Mutating a nanobody against a Neisseriaceae branched-chain amino acid ABC transporter

An exposed leucine, flanked on its helix by acidic side chains and an arginine, marks the center of the site studied here. The target is a branched-chain amino acid ABC transporter from Neisseriaceae, possibly a single domain of it, and the binder is a nanobody. All structures and effects on binding are computed, and none has been tested by experiment.

Target sequence: MAEDKQNAAYENALRQLDELIAHLRSSGEVSCAVAEQEDLMLIRLADLKIDLRPNDEKAIADIDRFYRRHLGDGK

Starting nanobody: EVQLVESGGGLVQPGRSLTLSCAASGFTLGDYTIGWYRQAPGKQRELVAAIIRDRPNYADSVKGRFTISRDNAKNSIYLQMNSLRPEDTALYYCAALEDGDSLEFYWGQGTQVTVSS

This is the structural model for those sequences.
């Protein structure tokens, strides 16, 4: 029950990371200030994807918050 | 307050080595993704190397020659530059991005590296 919800949130966070990474890599335009932040953000997102575990509740919540801010739900 | 201070730049001959240092004050580097950037004259600033926790990342142009490392006890990061080439000539900057959903991003003043015969 709690583990099933934890695993679902974990799998959703992994999907959100994939979408964030793809979005940042597909950006064709790079201003110097934005480009430098995006470089480090890509590195951080890739590292999170490697290290994230189902019980990393704070990290999962932080990913969801960042995803909503950056990509939004669009509806 | 919050500062990043680079040091270790200089004039060196091709094929030689330099070590750059970046000392942080006012915050703990362990909570940040840290990078070295460089800007050659007339070019855009580019990422050279970055480290998060103990996982390094490198630009293709420096792989095998440069090594980034972190010393949390000294609140510092380092860039070991071996086999330097004239095209490595640039102003080198340390940069830090705060972990979490904050986008706080800090730069150092830069340290000049010149590789010339």
């Amino acid at each position: 029950m709690a583990e099933d919800k934890q695993n679902a949130a974990y799998e959703n966070a992994l999907r959100q990371l994939d979408e964030l990474i793809a979005h940042l890599r597909s950006s064709g335009e790079v201003s110097c200030a934005v480009a430098e932040q995006e470089d480090l953000m890509l590195i951080r997102l890739a590292d999170l994807k490697i290290d994230l575990r189902p019980n990393d509740e704070k990290a999962i919540a932080d990913i969801d918050r960042f995803y909503r801010r950056h990509l939004g739900d669009g509806k | 307050e919050v500062q990043l201070v680079e040091s270790g730049g200089g004039l060196v001959q091709p094929g030689r080595s330099l070590t750059l240092s970046c000392a942080a004050s006012g915050f703990t580097l362990g909570d940040y993704t840290i990078g070295w950037y460089r800007q050659a004259p007339g070019k855009q600033r580019e990422l050279v190397a970055a480290i998060i926790r103990d996982r390094p990342n490198y630009a293709d142009s420096v792989k095998g020659r440069f090594t980034i490392s972190r010393d949390n006890a000294k609140n510092s990061i380092y860039l070991q530059m071996n086999s330097l080439r004239p095209e490595d000539t640039a102003l080198y900057y340390c940069a830090a991005l705060e972990d979490g959903d904050s986008l706080e991003f800090y730069w150092g003043q830069g340290t000049q590296v010149t590789v010339s015969s």

Numbering is sequential along each chain. In the starting model, the target's leucine, L40, is surrounded by binder T33 from CDR1, L97 and F105 from CDR3, and Y37 and L47 from the framework. CDR2 arginines pair with target D47 and D51. Each trial mutates the best design so far, called the template, and is compared with it.

Trial 1 makes L97->P + E98->D in CDR3. L97 rests against target L40, M41 and R44, and E98 has a backbone hydrogen bond to that arginine. The variant is expected to be a weaker binder, and it cannot be placed reliably on the target. Proline may both remove hydrophobic contact and distort the loop.

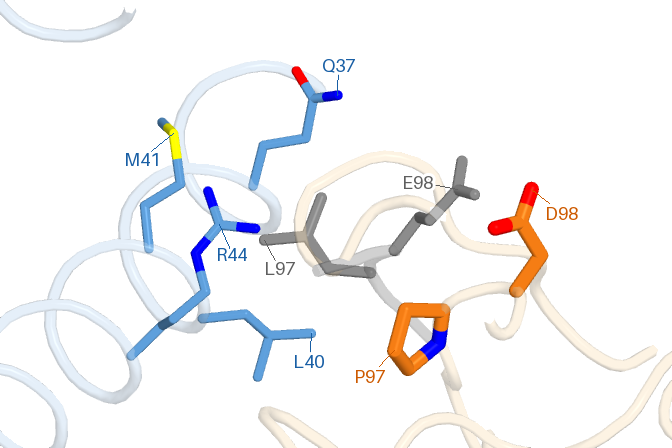
L97->P + E98->D laid onto the template's pose near target Q37, L40, M41 and R44, with old side chains gray, new ones orange and target residues blue. Each close-up shows one of several predicted models, with close polar atoms joined by dashes; only those that persist from model to model count as bonds in the text.

Trial 2 combines T33->L + D99->Y. T33 contacts target L40, while D99 in CDR3 only grazes target R44. The result is inferior by the score and has no dependable pose. Either larger side chain could crowd the helix, but their effects cannot be separated.

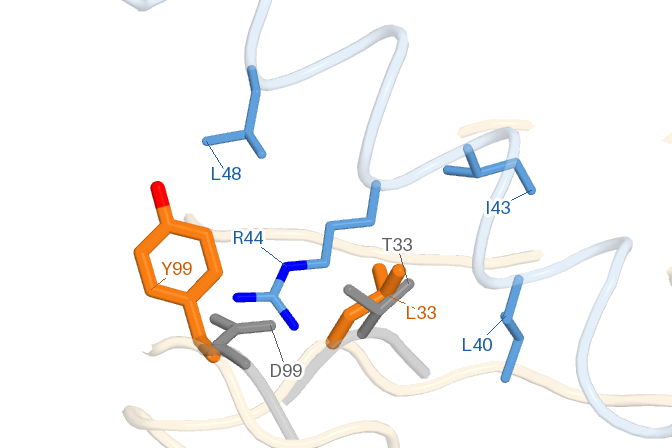
T33->L + D99->Y with target L40, I43, R44 and L48.

In trial 3, I52->R + L97->T + S102->D, the CDR2 isoleucine lies against target R44 and D47, the leucine covers target L40, M41 and R44, and the CDR3 serine brushes R44. Weaker binding is expected. The pose is uncertain, although an arginine beside target R44 and a smaller, polar residue at 97 are both plausible costs.

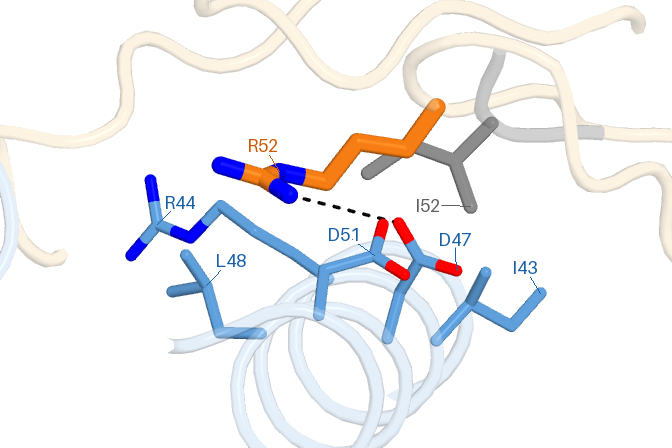
I52->R with target I43, R44, D47, L48 and D51.

Trial 4, T33->V + L97->Y, changes two residues that meet target L40. By the score it is inferior, so the starting design remains the template. No reliable pose emerges. Tyrosine may fit poorly in the leucine's space, and valine lacks the threonine's hydroxyl.

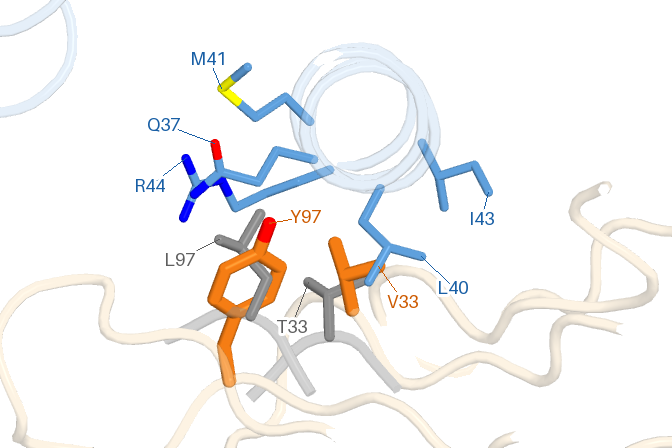
T33->V + L97->Y laid onto the template's pose near target Q37, L40, M41, I43 and R44.

Trial 5 introduces N57->T + D99->F. N57 in CDR2 touches target I43, and D99 has only its marginal contact with target R44. This design is expected to be a stronger binder and becomes the template. T57 keeps the I43 contact, while F99 settles against target R44, L45 and F66. Binder E98 trades its backbone bond to R44 for a salt bridge, although binder R53 now lies near that like charge and F105 leaves target L40. Burial of the new ring on nonpolar surface is the likeliest benefit, though it is not tested alone.

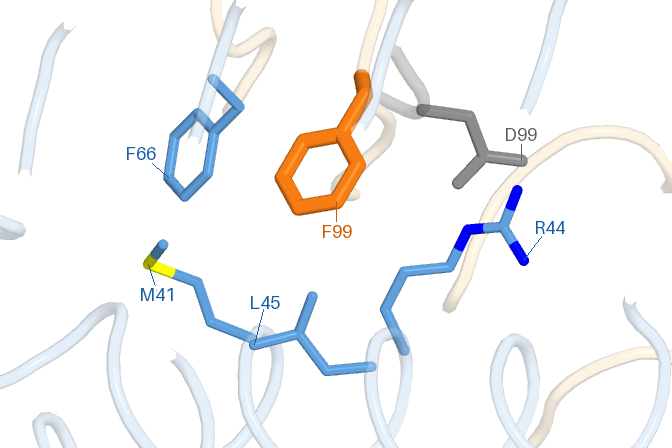
D99->F with target M41, R44, L45 and F66.

Trial 6 tests I34->L + D54->R + L103->A. I34 in CDR1 scarcely reaches target L40, D54 in CDR2 has no consistent partner, and L103 in CDR3 rests on target M41. The variant is superior by the score, and all three mutations are carried forward. The new side chains make little contact themselves, but binder F99 gains target M41, I52 gains target I43 and F105 regains target L40, while the E98 salt bridge is lost. A smaller residue at 103 may let its neighbors sit closer.

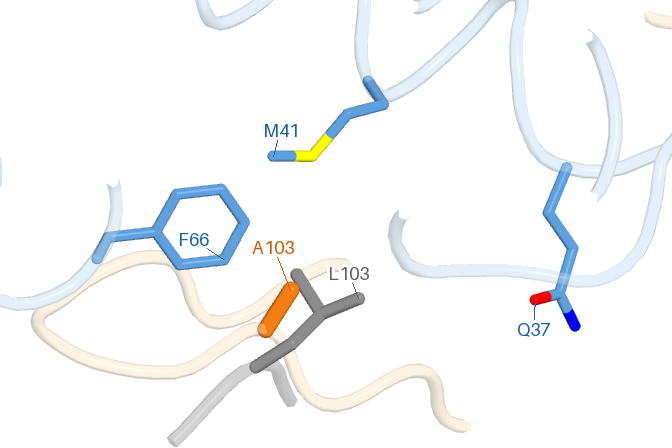
L103->A with target Q37, M41 and F66.

Trial 7 makes R53->H + F99->E + D101->Y. R53 forms salt bridges with target D47 and D51, F99 lies among target M41, R44, L45, L48 and F66, and D101 in CDR3 pairs with target R65 and has a backbone bond to R69. A weaker binder is expected. H53 and E99 keep only glancing contacts, whereas Y101 lies against target F66, R69 and H70. That new packing probably cannot repay the lost salt bridges and buried ring.

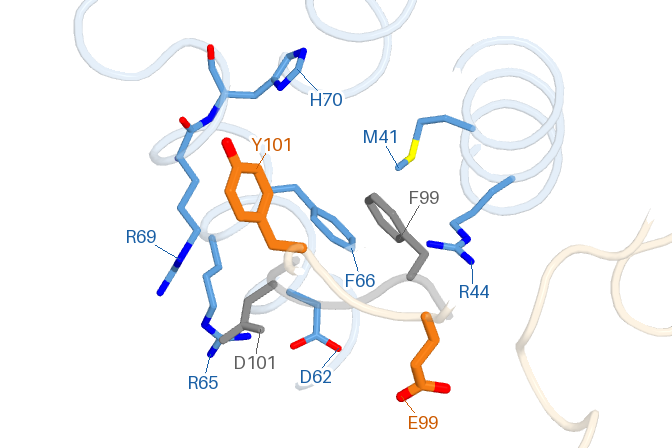
F99->E + D101->Y with target M41, R44, D62, R65, F66, R69 and H70.

Trial 8, L34->W + A50->Y, enlarges two residues that skim target L40, the CDR2 alanine also skimming I43. It is inferior by the score. Y50 meets target I43 and W34 finds no steady partner. Binder D31 gains a salt bridge to target R44, but binder Y37 loses its hydrogen bond to target E36, and L47 and I52 lose packing. The added bulk may shift the nanobody on the helix.

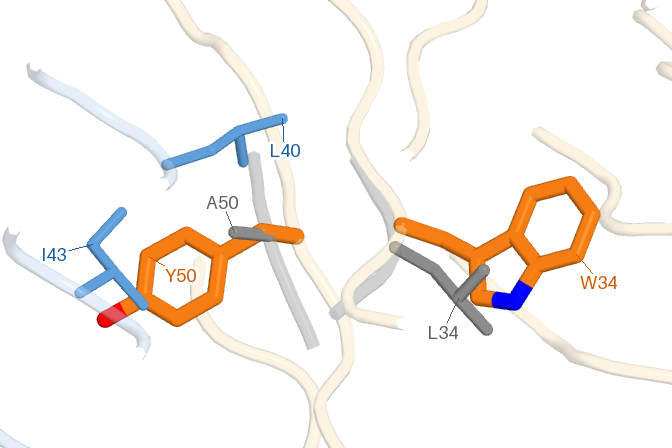
L34->W + A50->Y with target L40 and I43.

Trial 9 applies I52->R + R55->K + A95->Y. I52 contacts target I43, R44 and D47, R55 pairs with target D47 and touches I50, and A95, at the base of CDR3, just reaches target L40. The variant is expected to be a far weaker binder and lacks a trustworthy pose. Repulsion from target R44 is again possible, as is crowding at 95.

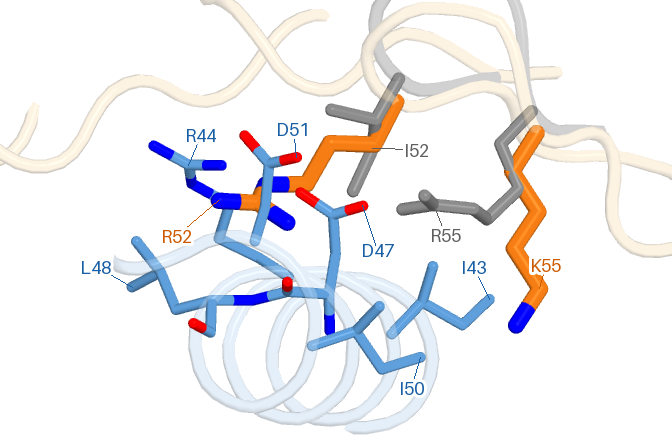
I52->R + R55->K laid onto the template's pose near target I43, R44, D47, L48, I50 and D51.

In trial 10, T33->W + F105->E, both original residues lie against target L40, and F105 also meets target Q37. By the score the result is far inferior. With no reliable placement, the cause is uncertain, but tryptophan may be too large and glutamate is a poor partner for leucine.

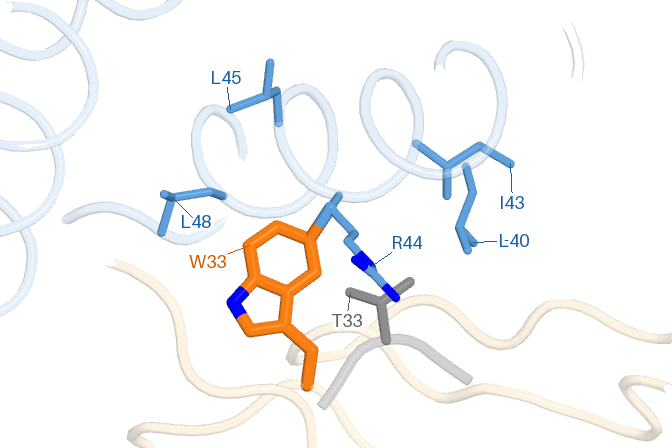
T33->W with target L40, I43, R44, L45 and L48.

Trial 11 combines T33->Y + R53->K + S102->R. T33 touches target L40, R53 bridges target D47 and D51, and S102 brushes target F66 and R69. Much weaker binding is expected, and the pose is unresolved. Bulk at 33 is again suspect, and R102 could be repelled by target R69.

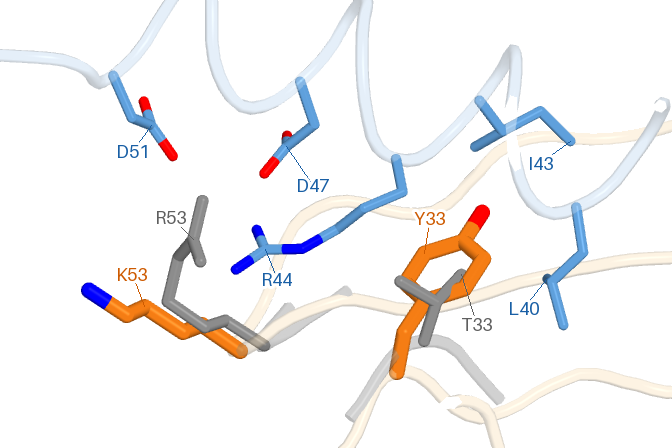
T33->Y + R53->K with target L40, I43, R44, D47 and D51.

Trial 12 makes A95->L + F99->Y, at the edge of target L40 and in the patch between target M41 and F66, respectively. This design is far inferior by the score and cannot be positioned with confidence. The patch may not accept a hydroxyl, consistent with trial 2, or position 95 may lack room, consistent with trial 9.

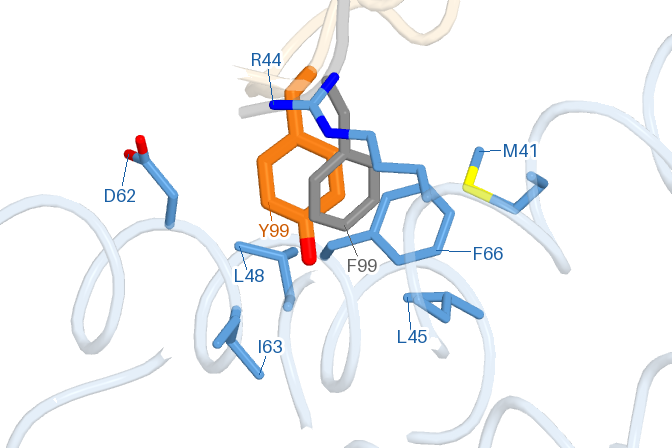
F99->Y with target M41, R44, L45, L48, D62, I63 and F66.

Trial 13, R53->E + D101->N, reverses the charge facing target D47 and D51 and neutralizes the one facing target R65. It is expected to give a weaker binder. E53 has no lasting contact, N101 only grazes target R65 and R69, and binder L97 leaves target R44. The lost charge pairing probably outweighs the new contacts of binder F99 with target D62 and I63.

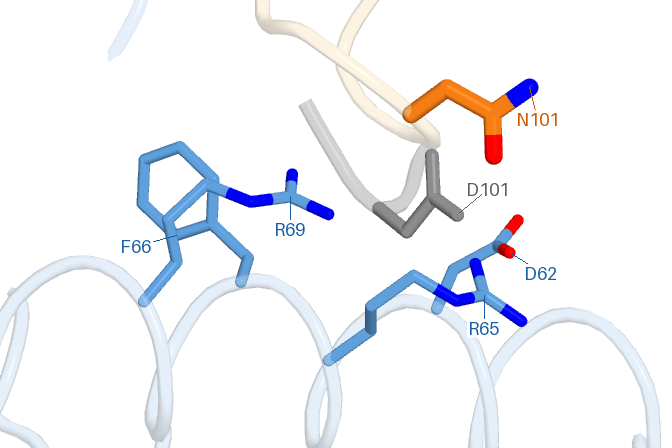
D101->N with target D62, R65, F66 and R69.

Trial 14 tests R53->K + F99->I, replacing the arginine at target D47 and D51 and the ring in the nonpolar patch. The variant is inferior by the score. K53 hardly reaches target D51, and I99 keeps target M41, R44 and F66 but loses L45 and L48. Charge and hydrophobicity are preserved, which suggests that reach and shape also matter.

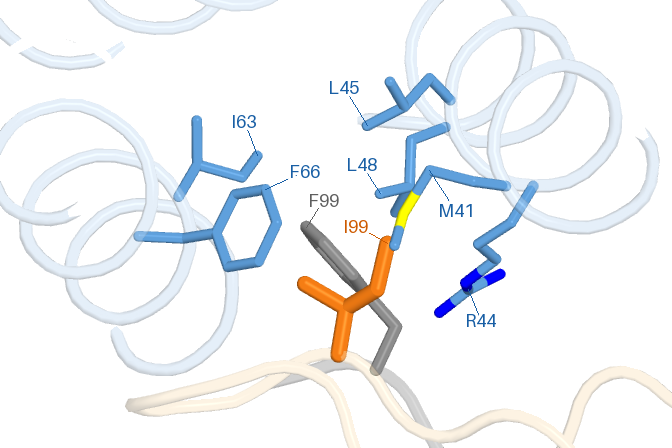
F99->I with target M41, R44, L45, L48, I63 and F66.

Trial 15 introduces I52->G + T57->K + F105->M. I52 lies on target I43, R44 and D47, T57 on target I43, and F105 on target Q37 and L40. The design is expected to be a stronger binder and becomes the template. K57 and M105 keep their predecessors' partners, while G52 makes little contact. Binder T33 gains target I43. Binder R53 and R55 lose their salt bridges to target D47, but R53 gains packing and a backbone hydrogen bond there. Glycine may let CDR2 settle differently, although these mixed changes do not clearly explain the gain.

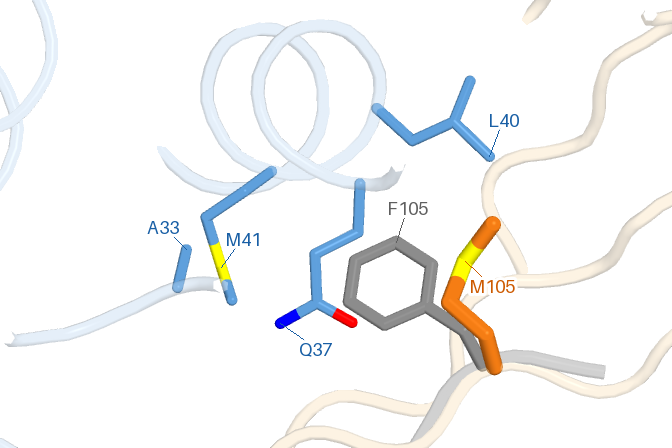
F105->M with target A33, Q37, L40 and M41.

Trial 16 makes D31->A + L34->P + A103->V. In CDR1, D31 and L34 lightly touch target R44 and L40, respectively, while A103 now rests on target F66. The result is inferior by the score. A31 has no steady partner, P34 stays marginal and V103 adds target M41, but binder R54 loses a salt bridge that it makes to target D47 in the template. Proline may disturb the strand supporting CDR1.

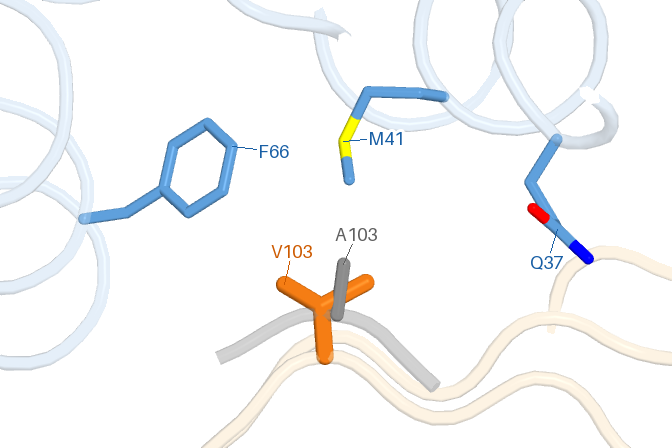
A103->V with target Q37, M41 and F66.

The best design overall comes from trial 15 and carries I34->L + I52->G + D54->R + N57->K + D99->F + L103->A + F105->M. It is expected to be a far stronger binder than the start, and its interface is predicted with moderate confidence.

Final nanobody: EVQLVESGGGLVQPGRSLTLSCAASGFTLGDYTLGWYRQAPGKQRELVAAIGRRRPKYADSVKGRFTISRDNAKNSIYLQMNSLRPEDTALYYCAALEFGDSAEMYWGQGTQVTVSS

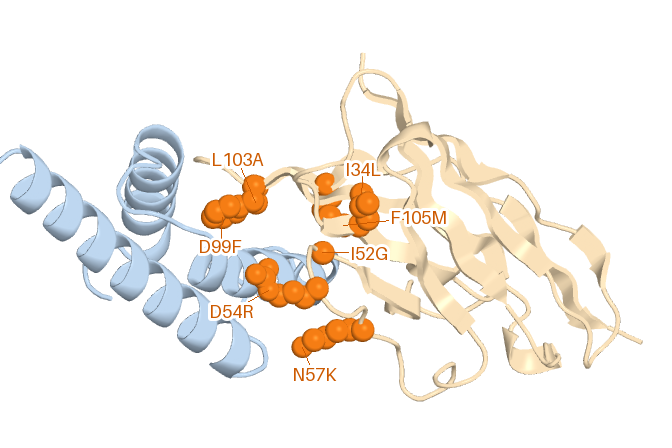
The whole final complex, with the target pale blue, the binder pale orange and side chains that differ from the start as orange spheres.

The predictions favor a hydrophobic center with complementary charges at its edges, although every trial combines mutations and single preferences remain inferences. Target L40 and its neighbors are best covered by binder T33, L97 and a nonpolar residue at 105, either methionine or phenylalanine. The patch formed by target M41, R44, L45, L48 and F66 favors phenylalanine at binder position 99, with alanine nearby at 103. At the edges, binder arginines 53 and 54 face target D47 and D51, binder D101 pairs with target R65, and framework Y37, R45 and W107 hold target E36. The predictions argue against bulky residues at binder positions 33, 50 and 95, arginine at 52, where glycine is accepted, acidic residues at 99 and 105, proline at 34 or 97, and replacing R53, L97, F99 or D101.